The surface that this nanobody covered on its target, a DUF5318 domain-containing protein, ran across helices, strands and connecting loops. It offered aromatic and aliphatic side chains alongside an acidic patch. All the structures and binding effects described here were computed, and none was measured.

Target sequence: MRTQRGLVDYALQRRALLAEVRSGRAGIDDVCDASPYLLRAAKFHGVATDVVCPMCRKEPLTHVYWVYGDEIKHMAGSARVPDELEAMAGTFGEFSVYQVEVCRTCSWNHLVAAFVMGKKGEAAPRRRRAVK

Starting nanobody, numbered sequentially along the chain: DVQLVESGGGLVQPGGSLRLSCAASGFTFSFYFMGWFRQAPGKEREFIGAIAYDGGTTWYAYSEKGRFTISRDNSKNTLYLQMNSLRPEDTAVYYCAAGRPISEDGINPKYWGQGTLVTVSS

A model of the two together, with the target as the first chain:
Amino acid sequence: MRTQRGLVDYALQRRALLAEVRSGRAGIDDVCDASPYLLRAAKFHGVATDVVCPMCRKEPLTHVYWVYGDEIKHMAGSARVPDELEAMAGTFGEFSVYQVEVCRTCSWNHLVAAFVMGKKGEAAPRRRRAVK
Amino acid sequence: DVQLVESGGGLVQPGGSLRLSCAASGFTFSFYFMGWFRQAPGKEREFIGAIAYDGGTTWYAYSEKGRFTISRDNSKNTLYLQMNSLRPEDTAVYYCAAGRPISEDGINPKYWGQGTLVTVSS
């Protein structure tokens, strides 16, 4: 998406969690625990991918984009497809987007990326959203 | 077994500040989003805010904007809540939670602490 800023990539955390499962330090039920709400969002607002689920290895993953932020008011906590995100980015001030992968079959789920979209304010958006 | 143990609660004057801690054990802390919730007497548990795996992203409920700050220290397996400008209506039992990052509240809680009482009164 052309207007995203402040990208945080969760690939290393994903790899580490999968290693914990393969070693037996984490159980399958600990990571294949997508909520009914996420599974519904994947069904109705999900974006198909060609990436195979790392747990069941039989099904492609679905991506869900959650949006949060004061500038989007009642839309906070909803799932959006990329075309809607681009439309929102042209309309609203800054909001956070969380890109989540989910397997609709085995309920594996993990954060893929987090980023900011929307019209810039006077202050840099990363400083308003980061805690470090 | 998984444990989340809150501490730092107590009696504080209106306008004061308090820092809560949540010590985590029994799971790999850095793989979970962490969040804070609270429950005042006779009310439903309400979401305060949450923080992503590495502390890079935080988000808060509308009502707590600007007064509360969430942080985490993955080297100590500890979550923090800094509360400033406290008011009597902030009196509640405060709970930490560990979860995966997907719901209208910003996390899907899987584990809960026992809670720590905060009383804001003169």
């Amino acid at each position: 998406m052309r207007t995203q800023r402040g990208l945080v990539d969760y690939a290393l955390q994903r790899r580490a969690l999968l290693a914990e499962v393969r070693s037996g330090r984490a159980g399958i039920d600990d990571v294949c625990d997508a909520s009914p709400y996420l599974l519904r969002a994947a069904k109705f607002h999900g974006v198909a991918t060609d990436v195979v689920c790392p747990m069941c290895r039989k099904e492609p993953l679905t991506h869900v984009y959650w949006v949060y932020g004061d500038e989007i008011k009642h839309m906070a906590g909803s799932a959006r497809v990329p075309d809607e995100l681009e439309a929102m980015a042209g309309t609203f001030g800054e909001f956070s987007v969380y890109q989540v992968e989910v397997c609709r079959t085995c309920s594996w789920n993990h954060l893929v990326a987090a980023f900011v979209m929307g019209k810039k304010g006077e202050a840099a958006p990363r400083r308003r959203r980061a805690v470090k | 077994d998984v444990q989340l143990v809150e501490s730092g609660g107590g009696l504080v004057q209106p306008g004061g500040s308090l820092r809560l801690s949540c010590a985590a054990s029994g799971f790999t802390f850095s793989f979970y989003f962490m969040g804070w919730f609270r429950q005042a007497p006779g009310k439903e548990r309400e979401f305060i805010g949450a923080i992503a795996y590495d502390g890079g992203t935080t988000w808060y409920a509308y009502s707590e904007k600007g007064r509360f700050t969430i942080s985490r220290d993955n080297s100590k397996n500890t979550l923090y809540l800094q509360m400033n400008s406290l008011r009597p209506e902030d009196t509640a039992v405060y709970y930490c939670a560990a979860g995966r990052p997907i719901s209208e509240d910003g996390i899907n809680p899987k584990y809960w602490g026992q809670g720590t009482l905060v009383t804001v009164s003169s």

At the outset, the binder's F31 in CDR1 lay against a target helix, and its Y53 in CDR2 sat among target Y10, Q13, H110 and L111. From CDR3, R100 formed a salt bridge with target D33, and K110 with target D30 and D33. Each mutant was compared with the working design, the best one up to that point.

The first swap, F33I in CDR1, was predicted to improve binding greatly. Isoleucine touched target L111 just as phenylalanine had, but the nanobody shifted, bringing its framework Y62 against target K73 and letting its R100 hydrogen-bond to the backbone of target V31. The smaller side chain probably allowed a better overall seating. This mutant became the working design.

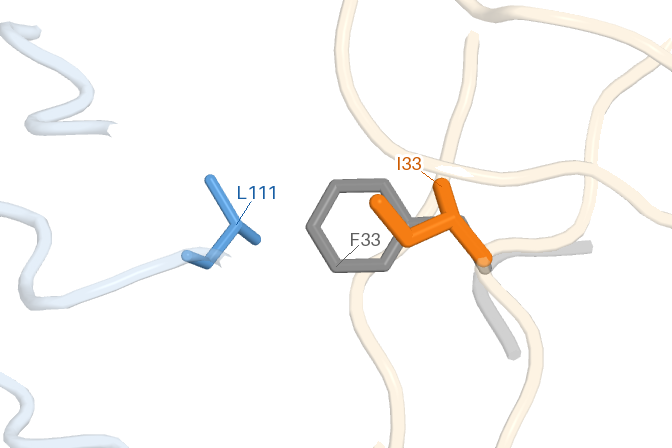
F33I beside target L111, with the old side chain in gray, the new one in orange and the target in blue. In every panel, a dashed line is a polar contact in that particular model; the text goes by what most predictions agree on, which may be fewer bonds.

T57S+P101N, in CDR2 and CDR3, was predicted to stabilize the complex, and both swaps were carried forward. Serine kept the threonine's hydrogen bond to target Y10 while trading contact with target V8 and A114 for Y98. Proline had rested against target N109 and H110, whereas asparagine met target L38 and hydrogen-bonded to the backbone of D33 and S35. An amide can satisfy exposed backbone as proline cannot, but the pose also moved and neither swap was tested alone.

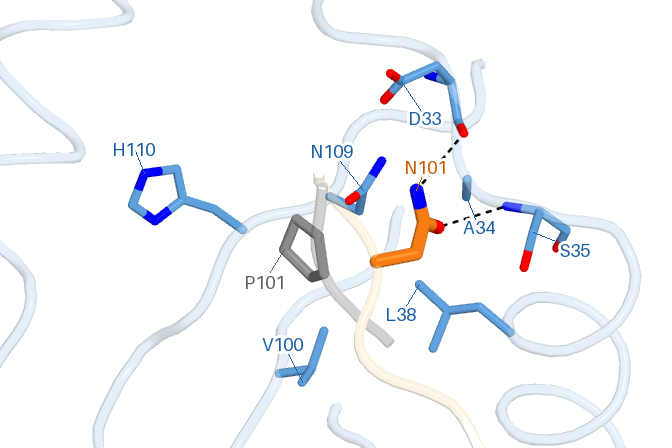
P101N with target D33, S35, L38, N109 and H110.

Y53F in CDR2 left predicted binding essentially unchanged. The ring stayed among target Y10, Q13, H110 and L111, while the hydrogen bond to the L111 backbone disappeared. Either that bond mattered little, or new CDR3 contacts with target V100 and W66 made up for it. The working design kept its tyrosine.

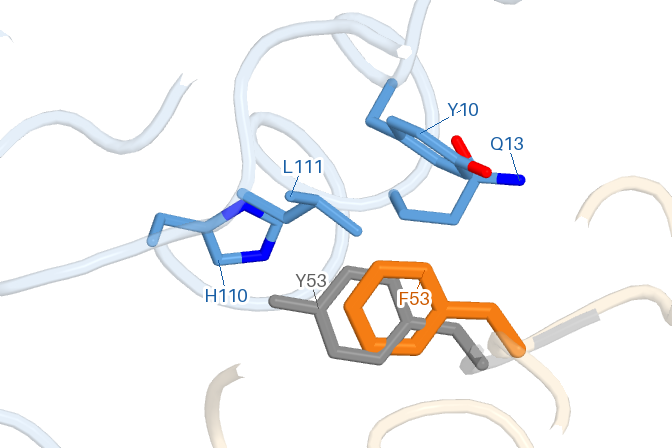
Y53F among target Y10, Q13, H110 and L111.

At the same position, Y53Q was predicted to impair binding. Glutamine only grazed the target residues that had surrounded the ring, and binder I33 lost contact with target L111. Set beside the phenylalanine result, this suggested that the site needed a broad aromatic face more than a polar tip.

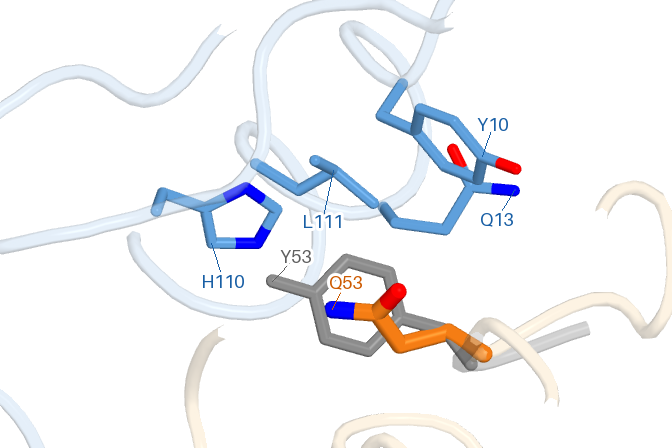
Y53Q with target Y10, Q13, H110 and L111.

K110H, in CDR3, was predicted to destabilize the complex. Histidine still touched target D33 and hydrogen-bonded to it, but the lysine's salt bridge was gone. A shorter, mostly neutral side chain was presumably a poorer partner for the acidic patch.

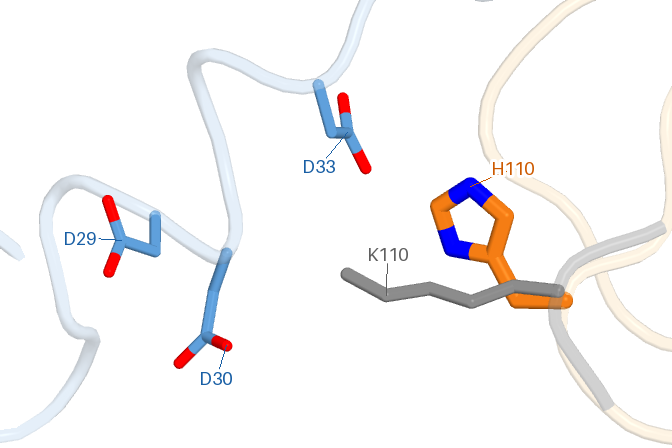
K110H near target D29, D30 and D33.

Impaired binding was the prediction for N101L. Leucine kept contact with target L38 and added N109, but its side chain could not hydrogen-bond to the backbone of target D33 and S35. Binder Y53 also lost its bond to target L111, and binder N108 its packing against target S35. The polar amide therefore appeared to be worth more here than extra hydrocarbon.

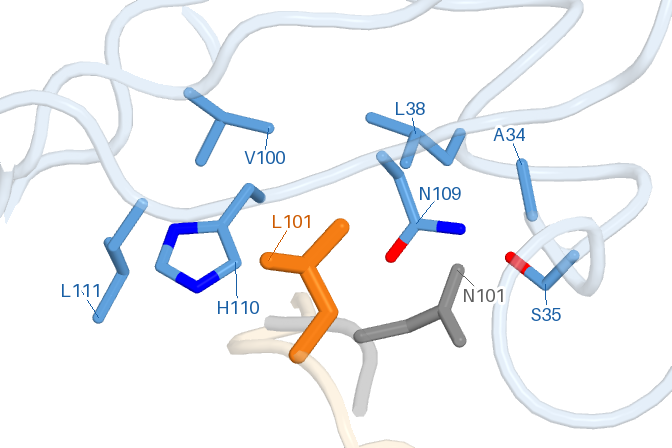
N101L with target S35, L38 and N109 among the surrounding residues.

The CDR3 pair S103D+N108D was predicted to destabilize the complex severely. Position 103 kept its backbone hydrogen bond to target Y68, but aspartate at 108 hardly reached target S35, to which asparagine had been hydrogen-bonded. The nanobody shifted, separating its Y53 from target Y10 and its Y62 from target K73. Added negative charge near an acidic surface may have been responsible, though the two swaps could not be judged separately.

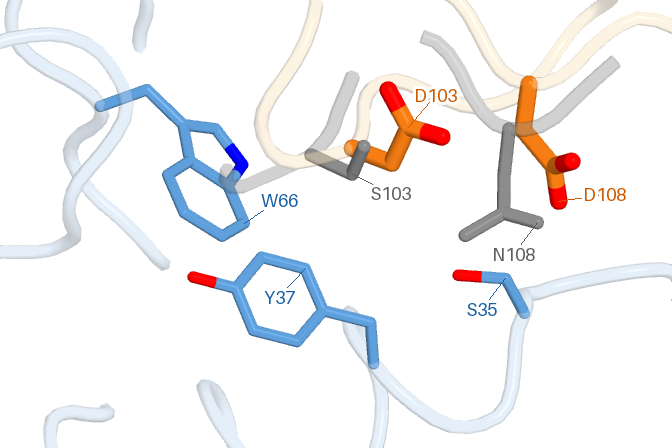
S103D+N108D with target S35, Y37 and W66.

G56W+K110H was predicted to impair binding. In CDR2, tryptophan leaned on target V8, which glycine had only brushed, while histidine again replaced the salt bridge to target D33 with a hydrogen bond. Binder I33 came away from target L111, and binder R100 lost its bond to target V31. Since K110H had been unfavorable alone, I could conclude only that the tryptophan did not rescue it.

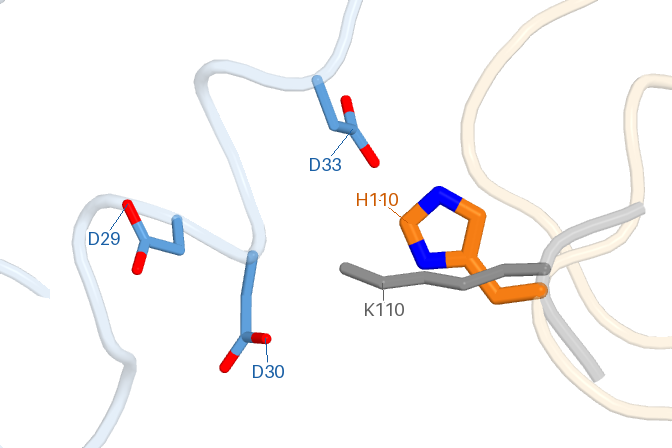
The K110H swap alongside target D29, D30 and D33.

With G55T in CDR2, binding was predicted to improve, and this mutant became the working design. Glycine had made marginal contact with target K132, and threonine found no consistent partner, so direct contacts did not explain the gain. Next door, binder D54 moved its hydrogen bond from target Q13 to Y10, while binder I102 exchanged target Y68 for L111. Replacing a flexible glycine may have favored a more suitable loop shape.

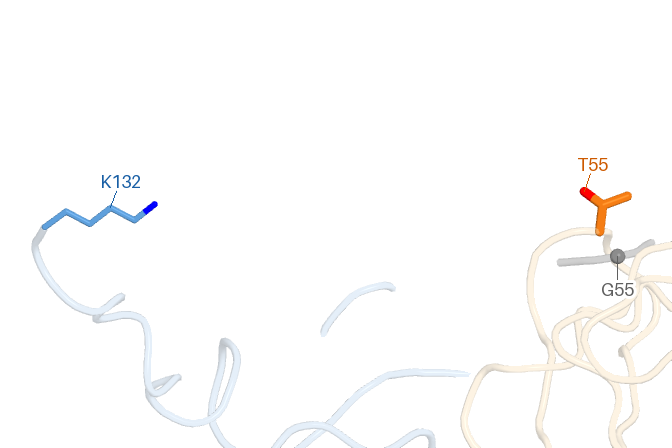
G55T shown with target K132.

K110T was predicted to destabilize the complex. Lysine now bridged to both D30 and D33 of the target, whereas the short, neutral threonine scarcely reached D33. Together with the histidine result, this pointed to a need for length and positive charge.

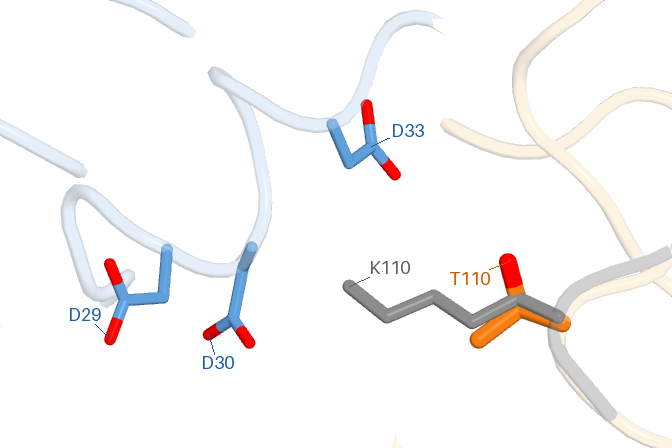
K110T near target D29, D30 and D33.

For Y53W+E104G, the prediction was sharply impaired binding. Of the tyrosine's target partners, tryptophan retained only L111, and the pose shifted, with binder S57 losing its hydrogen bond to target Y10. CDR3 position 104 made only glancing contacts as either glutamate or glycine. I suspected that the indole was too bulky, although a glycine could also have loosened CDR3.

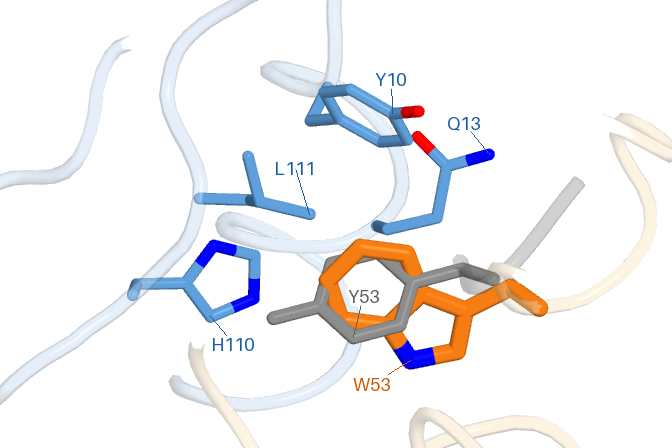
Y53W with target Y10, Q13, H110 and L111.

Y53N+R100L was predicted to destabilize the complex greatly. Asparagine merely skimmed target Y10 and Q13, giving up the ring's packing. Leucine found target L17 but forfeited the arginine's salt bridge to target D33 and its hydrogen bonds to the backbone of V31 and N109. Both losses plausibly contributed, in unknown proportions.

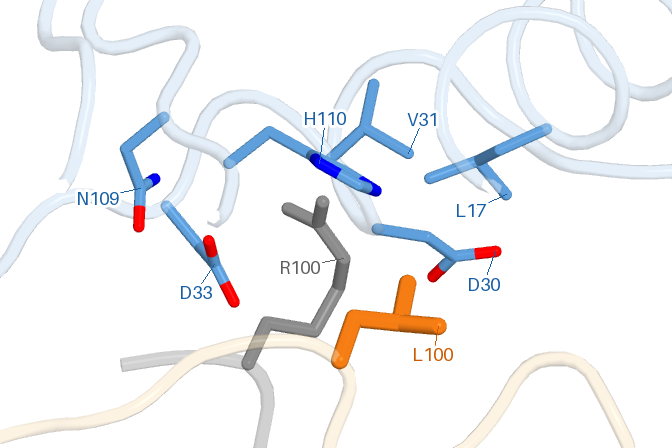
R100L with target L17, V31, D33 and N109 among its neighbors.

Trimming a CDR3 side chain with I102A was predicted to impair binding. Isoleucine had spanned target W66, Y98 and L111, while alanine held only W66, adding a backbone hydrogen bond to it. Binder D54 also let go of target Y10. This hydrophobic patch seemed to need more than a methyl group to cover it.

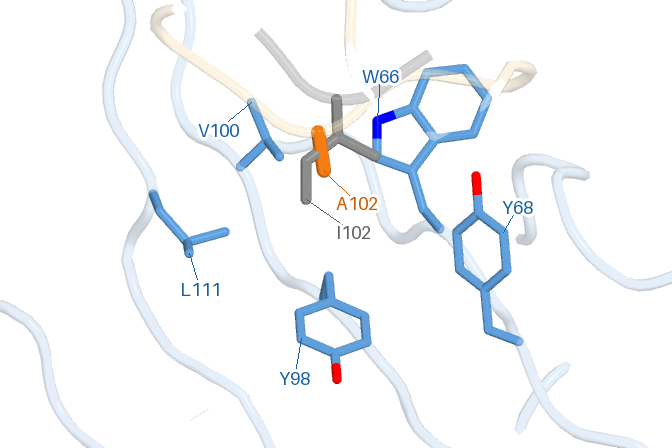
I102A against target W66, Y68, Y98, V100 and L111.

In CDR1, F31M was predicted to destabilize the complex. Methionine touched the same target residues, A16, L17 and E20, so the local contacts offered no clear reason. Farther off, binder I33 lost target L111, and binder Y53 lost its contact with target H110 and its bond to the L111 backbone. The rigid ring may have helped to position these neighbors.

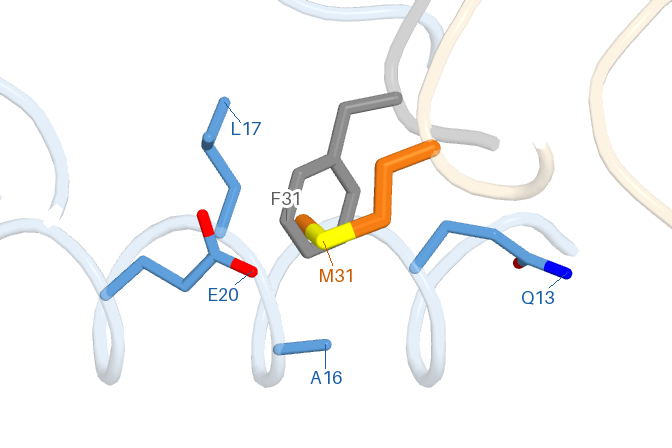
F31M beside target Q13, A16, L17 and E20.

Y53K was predicted to impair binding severely. Lysine offered a hydrogen bond to target H110 in place of all the tyrosine's packing against target Y10, Q13, H110 and L111. A flexible, charged chain was apparently a poor match for a site suited to a flat ring.

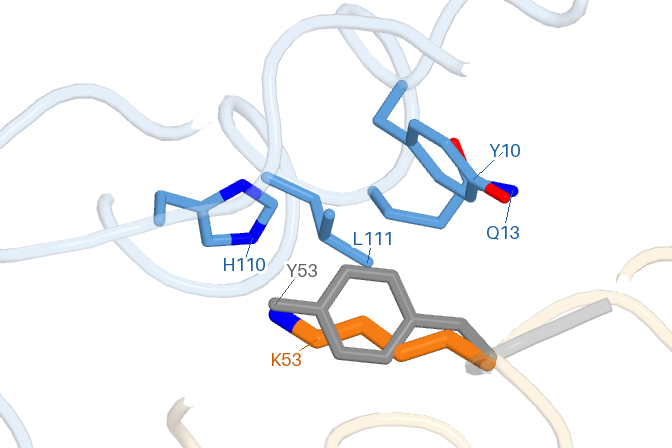
Y53K among target Y10, Q13, H110 and L111.

A52I in CDR2 was predicted to destabilize the complex strongly. Alanine had only just reached target Y10 and L111, and isoleucine pressed against both, as well as Y98. However, binder Y53 lost its bond to the target L111 backbone, and binder D54 parted from target Y10. The extra bulk probably made its own contacts at the expense of the rest of the loop.

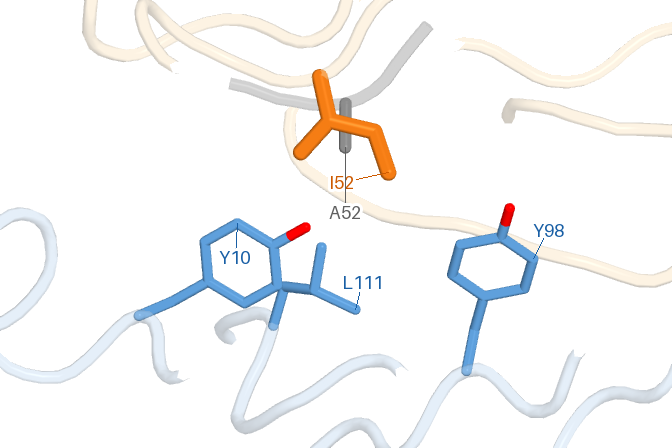
A52I with target Y10, Y98 and L111.

The best design overall was F33I+G55T+T57S+P101N. It was predicted to bind far better than the starting nanobody, and its interface was modelled with confidence.

Final sequence: DVQLVESGGGLVQPGGSLRLSCAASGFTFSFYIMGWFRQAPGKEREFIGAIAYDTGSTWYAYSEKGRFTISRDNSKNTLYLQMNSLRPEDTAVYYCAAGRNISEDGINPKYWGQGTLVTVSS

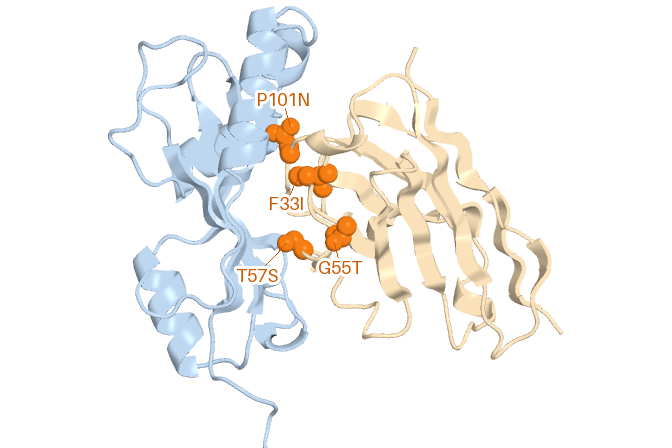
The final complex, with the target in pale blue, the binder in pale orange and the side chains that differ from the start as orange spheres.

Against this target, the predictions favored a binder with tyrosine or phenylalanine at 53, phenylalanine over methionine at 31, and isoleucine at 33 and 102 to cover the hydrophobic surface around target L111. At the acidic patch, they favored lysine at binder 110 and a backbone-bonding asparagine at 101. Threonine was preferred to glycine at binder 55, apparently indirectly, while support for binder S57, R100 and N108 came only from paired swaps. They argued against bulk at binder 52, flexible polar side chains at 53, a trimmed side chain at 102 and loss of positive charge facing target D30 and D33. Less certainly, they also disfavored tryptophan at binder 53 and added aspartates in CDR3.